Q: The target is the SET domain of the histone-lysine N-methyltransferase set5 from Schizosaccharomyces pombe, and the binder is an antibody Fv.

Target sequence: YETEIYKVVPIPNKGMGMIAKVKIPVGTRIFAETPLIRTKSDAKEIEEALSTKTKEEQEAFHRLFNAHPDTMGPFLGPFYSNALTIDETKGGMFLLGSRMNHDCSPNVKHTWNPRLDQVTVHAVRDIEAGEEILTTYI

Starting design: VH: QVQLVQSGAELKKPGSSVKVSCKASGYTFNDYNMNWVKQAPGQGLEWIGRILLIFDGVHYNQDFKDKATLTVDKSTNTAYMELSSLRSEDTAVYYCARSDDIDLIDWGQGTLVTVSS VL: DIQMTQSPSTLSASVGDRVTITCKASENINKFLSWYQQKPGKAPKLLIYGASKLETGVPSRFSGSGSGTDFTLTISSLQPDDFATYYCGQGFQIPWTFGQGTKVEVK

Structure prediction before any mutation:
Amino acid sequence: YETEIYKVVPIPNKGMGMIAKVKIPVGTRIFAETPLIRTKSDAKEIEEALSTKTKEEQEAFHRLFNAHPDTMGPFLGPFYSNALTIDETKGGMFLLGSRMNHDCSPNVKHTWNPRLDQVTVHAVRDIEAGEEILTTYI
Amino acid sequence: QVQLVQSGAELKKPGSSVKVSCKASGYTFNDYNMNWVKQAPGQGLEWIGRILLIFDGVHYNQDFKDKATLTVDKSTNTAYMELSSLRSEDTAVYYCARSDDIDLIDWGQGTLVTVSS
Amino acid sequence: DIQMTQSPSTLSASVGDRVTITCKASENINKFLSWYQQKPGKAPKLLIYGASKLETGVPSRFSGSGSGTDFTLTISSLQPDDFATYYCGQGFQIPWTFGQGTKVEVK
Repeated sequence: YETEIYKVVPIPNKGMGMIAKVKIPVGTRIFAETPLIRTKSDAKEIEEALSTKTKEEQEAFHRLFNAHPDTMGPFLGPFYSNALTIDETKGGMFLLGSRMNHDCSPNVKHTWNPRLDQVTVHAVRDIEAGEEILTTYI
Repeated sequence: QVQLVQSGAELKKPGSSVKVSCKASGYTFNDYNMNWVKQAPGQGLEWIGRILLIFDGVHYNQDFKDKATLTVDKSTNTAYMELSSLRSEDTAVYYCARSDDIDLIDWGQGTLVTVSS
Repeated sequence: DIQMTQSPSTLSASVGDRVTITCKASENINKFLSWYQQKPGKAPKLLIYGASKLETGVPSRFSGSGSGTDFTLTISSLQPDDFATYYCGQGFQIPWTFGQGTKVEVK
């Protein structure tokens, strides 16, 4: 997946990651994304929400990393492993947002924008071309 | 109640500079961006740039990068725009406007800057 | 830079008329389009954001639609308070840019 600003590529020993293609000045919105699904952390609710999506979208959900395949199963596992917080009760699954790797000193911040109904991702410092785009999940 | 109160009208000579202020109240100043917009007499709107208080950053329209300097005083919740090397085409009303990521939510009353010989 | 083109430049209308103003972006701006109202001697006022979302305190006779490059502001039944100039503006990328304006005036 690629735009004029970033690309999603394999990163050695990290799986997939997101790389800046050009210099990204602080405060730039790198992307905004509508969640694939927006649910509570509940397997039945996740399955029901996902059932309304296209076959391709359902396959994309199941390709996301599942840290708990044996204990949480095929719906709750990927959700628990990848969802971003929207509000106190719901999380969102973001196919593009999930391609950003974690760092304790991130160069972006992801934020739910309720006026847009999207997650927005902004540079919190200048990001040089070729630098990995890194968020914090904590 | 959000309010953006700008400094008063200015009459300036070519080659001089002017500093317009915008005092904000009624919201958490550091949670939003502050923008500046030019409207020349009888003309539309032209975005000058913004201070991104959330990110401690500044963005300029390239057309204004050598004309305008945007600053902020967080202790007084006041944004400033300085216009340098004034020319007759700088005659306009200048607005400050509060934004989040997507639009210009609240606007100041405007400051008329007139540049005449 | 993204150019925003409004149509028409001037529109004559009577109270009660349905008014439609269009705005075209030179490239895809998703839904990052806002509509502003400006009266003579006053600052612009936000009406619509996110292409179709009504700002707080704006009457329900105002509505917006569209995404991508083609956007529309509609006033379902024009009121005396609605005679003004309307601007579209994009917040998709810097520099933020505006349409040239549409003046809605008394017929």

How does the antibody sit on the target?

A: All structures and binding effects here are computed predictions, with no experimental measurements behind them. Numbering runs sequentially along each chain; H: and L: mark the heavy and light chains, and target residues have no prefix.

The antibody gathers around the target's R29 and R115. In CDR-H3, H:D101 forms a salt bridge with R29, which also hydrogen-bonds to the CDR-L3 backbone at L:G91 and L:F92. R115 pairs with the acidic H:D100, H:D103 and L:E55. Next to it, L116 lies against H:I102, L:K31 and L:F32, while CDR-H2 covers the loop containing V26 and G27.

Q: What does H:F55Q + H:D101E + H:I105E do?

A: The modelled interface deteriorates. In the parent sequence, meaning the best design so far, H:F55 covers V26, G27, H122 and V124, H:D101 bonds with R29 and H122, and H:I105 rests against R115. The variant cannot be placed reliably. Losing hydrophobic surface or lengthening the acid at H:101 could be responsible, but the effects are not separable.

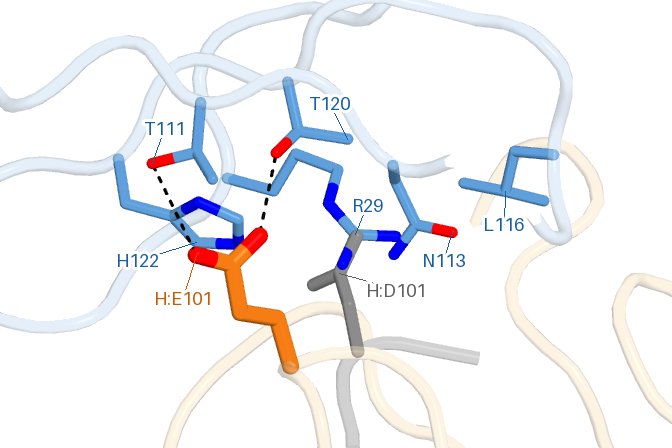
H:D101E near R29, N113 and H122, with the old side chain gray, the new one orange and target residues blue. Only one of the repeated predictions is pictured each time, with dashes for its possible hydrogen bonds; only those that persist from model to model count as bonds in the text.

Q: How about H:H59L + H:D100W + L:Y49Q?

A: This design is predicted to weaken binding greatly. H:H59 originally hydrogen-bonds to the V26 backbone, which a leucine side chain cannot do. H:D100 and the framework residue L:Y49 both meet R115. Tryptophan might crowd that arginine while glutamine removes its aromatic neighbour, though there is no dependable structure to confirm it.

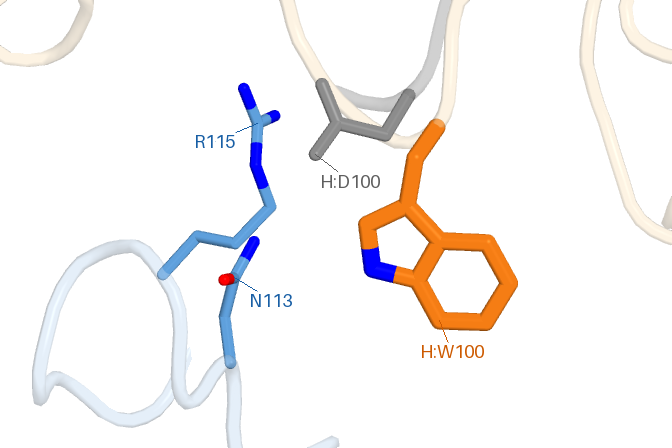
H:D100W beside N113 and R115, with the variant overlaid on the parent's pose.

Q: And H:I102V alone?

A: Binding is predicted to weaken. H:I102 nestles against R115 and L116, and valine keeps its branching but is a carbon shorter. The new contacts are uncertain, but the result suggests that isoleucine's extra reach matters.

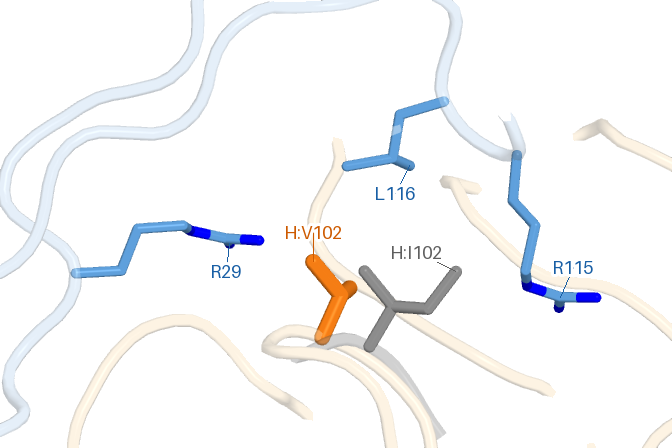
H:I102V with R29, R115 and L116.

Q: What happens with H:D100Y + L:Y49P + L:G91P?

A: The modelled interface deteriorates sharply, leaving no clear binding arrangement. H:D100 and L:Y49 contact R115 in the parent sequence, and the L:G91 backbone bonds to R29. Proline restricts backbone geometry, so it could distort either light-chain site, although the new tyrosine may also contribute.

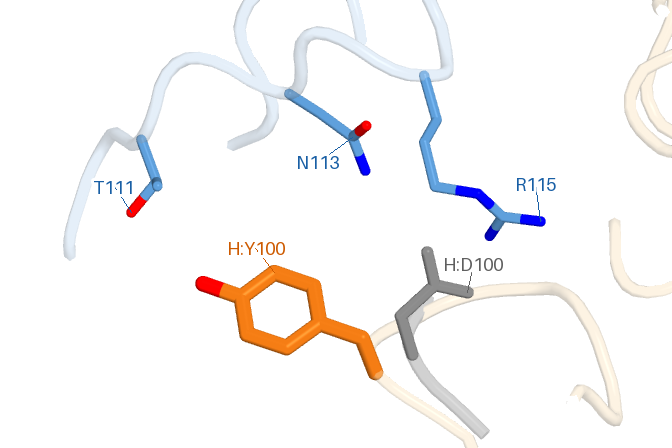
H:D100Y near T111, N113 and R115, with the variant superimposed on the parent's pose.

Q: Where does H:D101T + H:I102L + L:Y49R lead?

A: To much weaker predicted binding, with the antibody's placement unresolved. Threonine lacks the charge that pairs H:D101 with R29, leucine reshapes the side chain lying against R115 and L116, and arginine at L:49 brings positive charge toward R115. Any of these could hurt. The starting design remains the parent sequence.

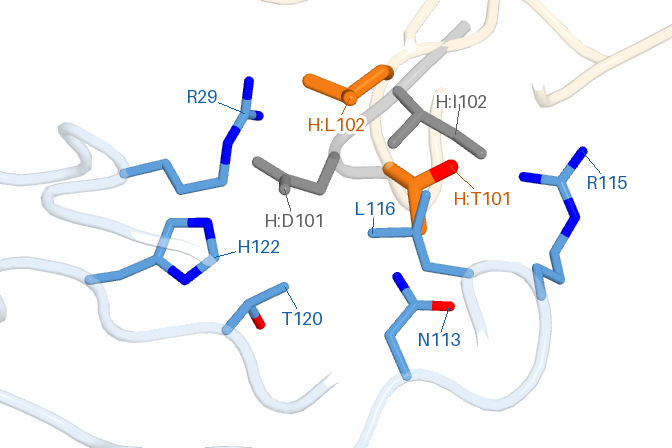
H:D101T and H:I102L among R29, R115, L116 and H122, with the variant set onto the parent's pose.

Q: What about H:F55Y + L:F32I + L:G91A?

A: The modelled interface improves, and all three substitutions carry forward. H:Y55 covers V26, G27, H122 and V124 just as phenylalanine does. In CDR-L1, L:I32 keeps R29 and L116 but gives up A32, and L:A91 preserves the backbone hydrogen bond to R29. Such similar contacts do not explain the gain or show which substitution supplies it.

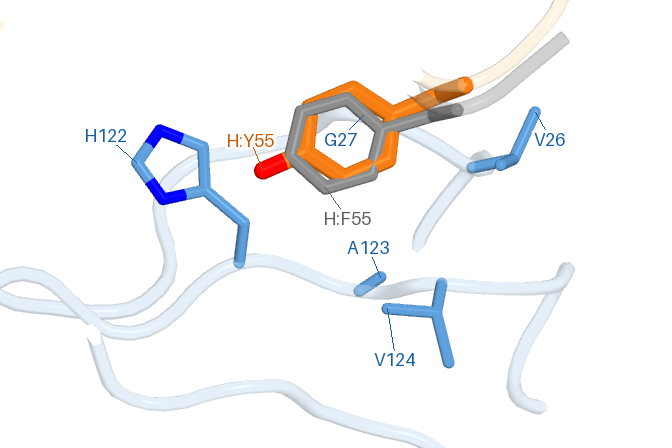
H:F55Y against V26, G27, H122 and V124.

Q: From that parent sequence, how does H:Y55H + L:Y49E + L:K53L fare?

A: It is predicted to weaken binding substantially, and its contacts cannot be assigned. Histidine offers a smaller, more polar ring to the V26 and V124 patch. Glutamate removes the ring beside R115. L:K53, in CDR-L2, lies along R115, L116 and D117 and forms a salt bridge with D117, which leucine cannot keep. Each is a plausible cost.

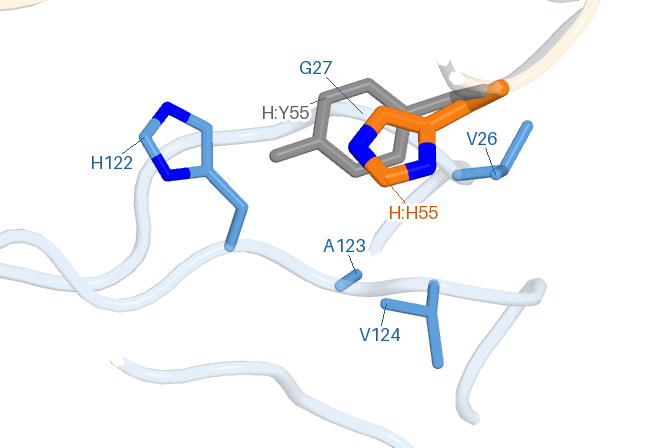
H:Y55H near V26, G27, H122 and V124, with the variant overlaid on the parent's pose.

Q: What if H:Y55F restores the original ring?

A: Predicted binding is essentially unchanged, and tyrosine stays. Both rings cover the same residues. Elsewhere, L:N30 gains a hydrogen bond to Q118 and L:K53 loses contact with L116. The hydroxyl seems dispensable, which points to the light-chain pair as the likelier source of the earlier gain.

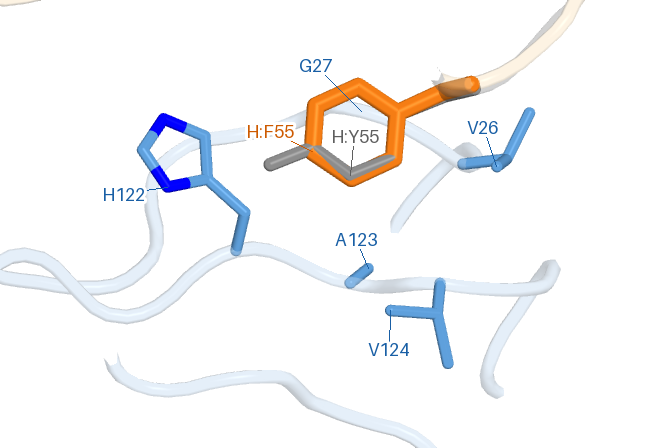
H:Y55F beside V26, G27, H122 and V124.

Q: What is the effect of L:A91W?

A: The modelled interface deteriorates severely. L:A91 holds R29 through its backbone, so that bond has no need of a large side chain. The variant has no trustworthy placement, but since glycine and alanine both fit, tryptophan may simply be too bulky for this part of CDR-L3.

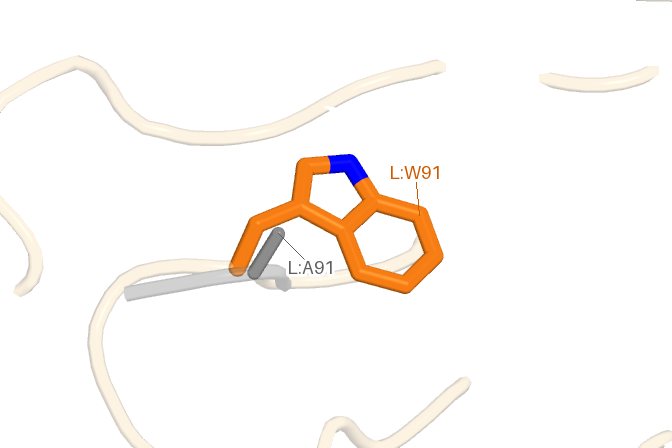
L:A91W with the variant placed on the parent's pose and no target residue near enough to draw.

Q: And H:I102N?

A: This substitution is predicted to weaken binding markedly. Asparagine puts a polar amide where isoleucine meets R115 and L116, and its own contacts are undetermined. Together with the milder loss from valine, this suggests that the position needs both hydrophobic character and sufficient reach.

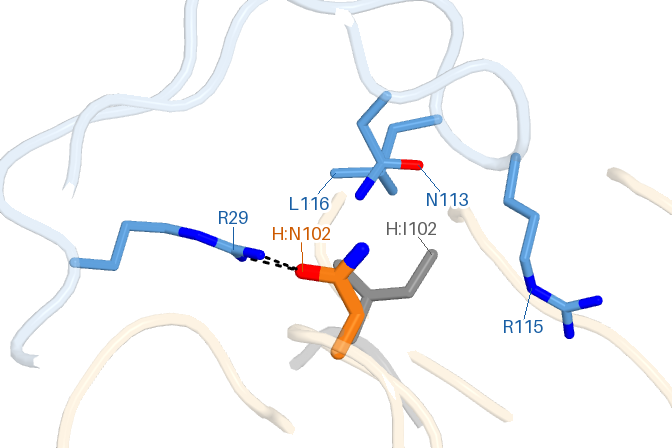
H:I102N among R29, N113, R115 and L116.

Q: How does H:D100H turn out?

A: It is predicted to strengthen binding and joins the parent sequence. The salt bridge to R115 disappears, and histidine only grazes N113. Meanwhile, L:N30 gains a hydrogen bond to Q118, and L:K53 trades its L116 contact for hydrogen bonds to the P114 and R115 backbones. With H:D103 and L:E55 already serving R115, this acid may be surplus, and replacing it may let the light chain settle more favorably.

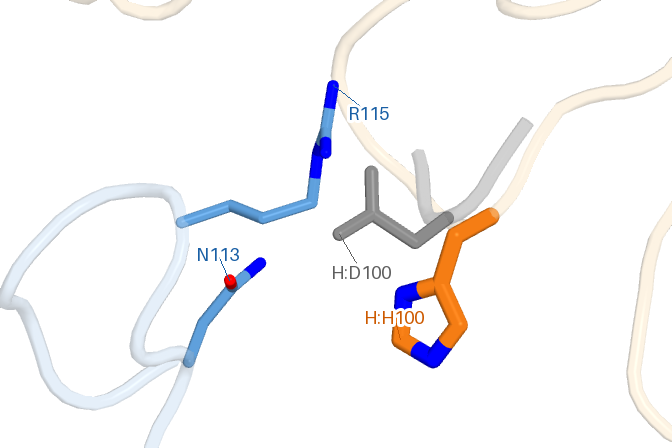
H:D100H next to N113 and R115.

Q: What comes of H:Y55W + H:D103L + L:Y49F?

A: The modelled interface deteriorates greatly, and the antibody adopts a different pose. Residue H:55 leaves V26, G27 and V124 for the target's S41, F79 and G91. Both other positions leave R115, with L:F49 resting on T71 and H:L103 just brushing it. Losing the H:D103 salt bridge or enlarging the H:55 ring might undermine the original fit, but neither change is isolated.

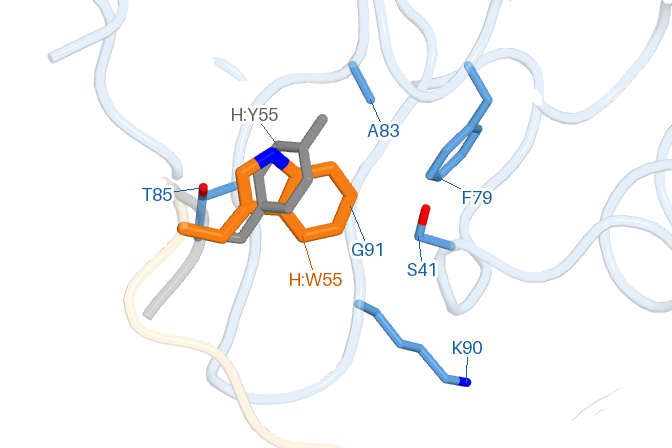
H:Y55W near the target's S41, F79 and G91, with the old binder superimposed on the new pose.

Q: What does H:I54E + H:I105L + L:Q93R give?

A: The modelled interface improves, making this the parent sequence. The contacts leave the reason open. Neither H:54 in CDR-H2 nor L:93 in CDR-L3 touches the target consistently before or after, and H:105 stays at the very edge of R115.

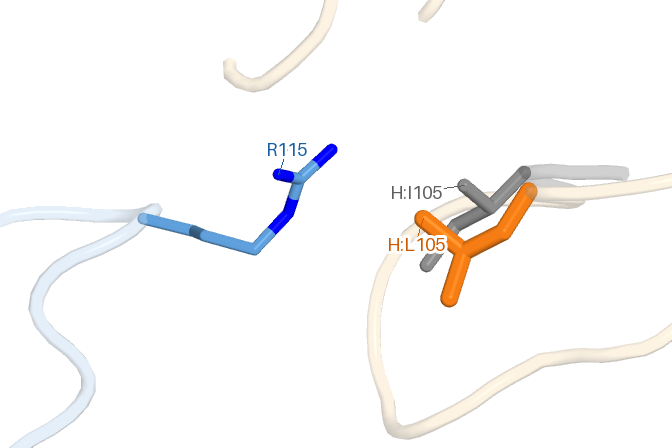
H:I105L beside R115.

Q: How about L:I32V?

A: Valine is predicted to weaken binding, so isoleucine stays. L:I32 spans R29 and L116, whereas L:V32 reaches only L116. Phenylalanine also reaches both, suggesting that this side chain needs enough length to support the arginine.

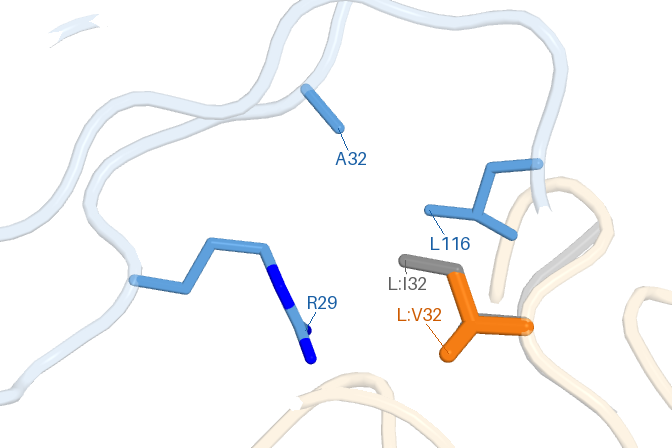
L:I32V with the target's R29, A32 and L116.

Q: What happens with H:G57A?

A: The modelled interface improves, and the substitution is kept. Glycine at this CDR-H2 position has no lasting target contact, while alanine lightly touches V26. Its methyl group may add a little hydrophobic contact or reduce the loop's flexibility.

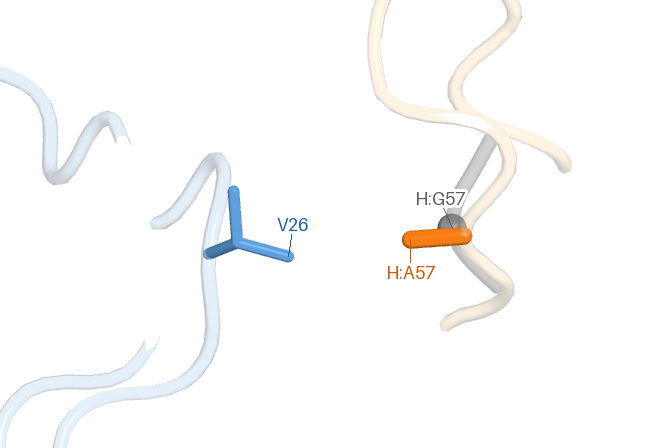
H:G57A next to V26.

Q: And H:Y55H by itself?

A: Binding is predicted to weaken sharply. Tyrosine lies over V26, G27 and V124, whereas the histidine design finds no reliable position. This time the substitution is isolated, supporting the inference that a smaller, more polar ring suits the valine patch poorly.

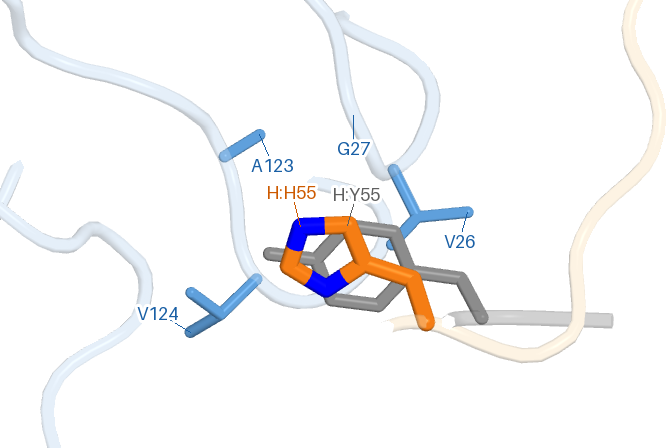
H:Y55H with V26, G27, A123 and V124.

Q: What does H:Y55F do in this parent sequence?

A: The modelled interface holds about level, and tyrosine is retained. Phenylalanine covers V26, G27 and V124 too, so the shared six-membered ring appears to be what counts.

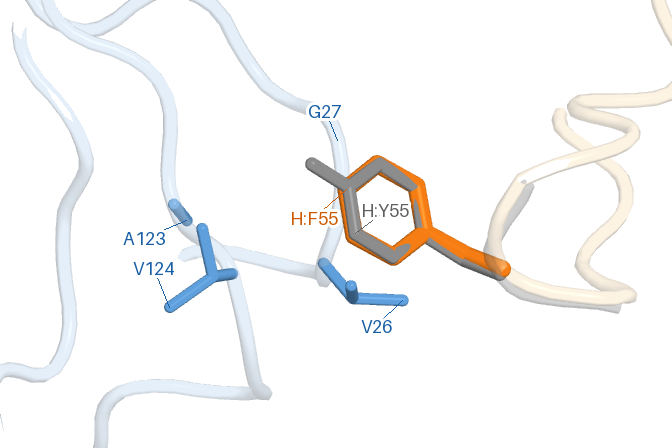
H:Y55F with V26, G27, A123 and V124.

Q: Which design is best overall?

A: The one carrying H:I54E + H:F55Y + H:G57A + H:D100H + H:I105L + L:F32I + L:G91A + L:Q93R. Its interface is confidently modelled, and it is predicted to bind far better than the starting design.

Final sequence: VH: QVQLVQSGAELKKPGSSVKVSCKASGYTFNDYNMNWVKQAPGQGLEWIGRILLEYDAVHYNQDFKDKATLTVDKSTNTAYMELSSLRSEDTAVYYCARSHDIDLLDWGQGTLVTVSS VL: DIQMTQSPSTLSASVGDRVTITCKASENINKILSWYQQKPGKAPKLLIYGASKLETGVPSRFSGSGSGTDFTLTISSLQPDDFATYYCGQAFRIPWTFGQGTKVEVK

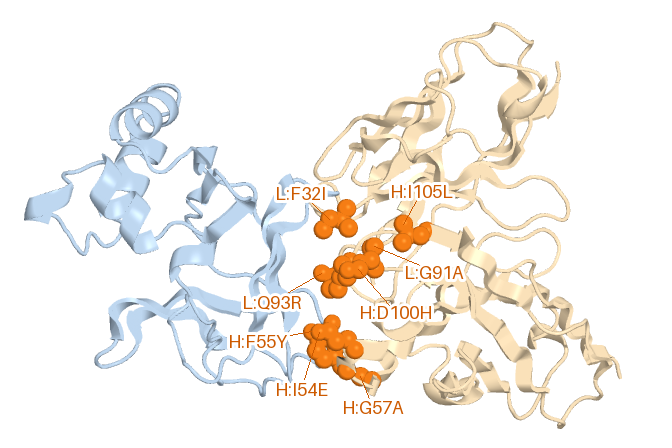
The whole final complex, with the target pale blue, the binder pale orange and side chains that differ from the start as orange spheres.

Q: What does this target want from a binder?

A: The predictions favor hydrophobic side chains of closely matched size: tyrosine or phenylalanine at H:55 over V26, G27 and V124, isoleucine at H:102 against R115 and L116, and isoleucine at L:32 across R29 and L116.

Around these, the favored design keeps a polar network, although its side chains are not probed singly. H:D101 pairs with R29 and hydrogen-bonds to N113 and H122, while the backbones of a small L:91 and of L:F92 also hold R29. H:D103, L:E55 and L:Y49 surround R115, and L:K53 pairs with D117. H:H59, L:N30 and L:K31 add hydrogen bonds to V26, Q118 and L116, respectively. Not every salt bridge is worth keeping, since histidine is preferred to aspartate at H:100. At the edge, alanine is preferred to glycine at H:57.

The predictions argue against shortening H:102 or L:32 to valine, and more strongly against asparagine at H:102, histidine at H:55 and tryptophan at L:91. Replacing H:D101, H:D103 or L:Y49 also looks risky, though that evidence comes only from combined substitutions.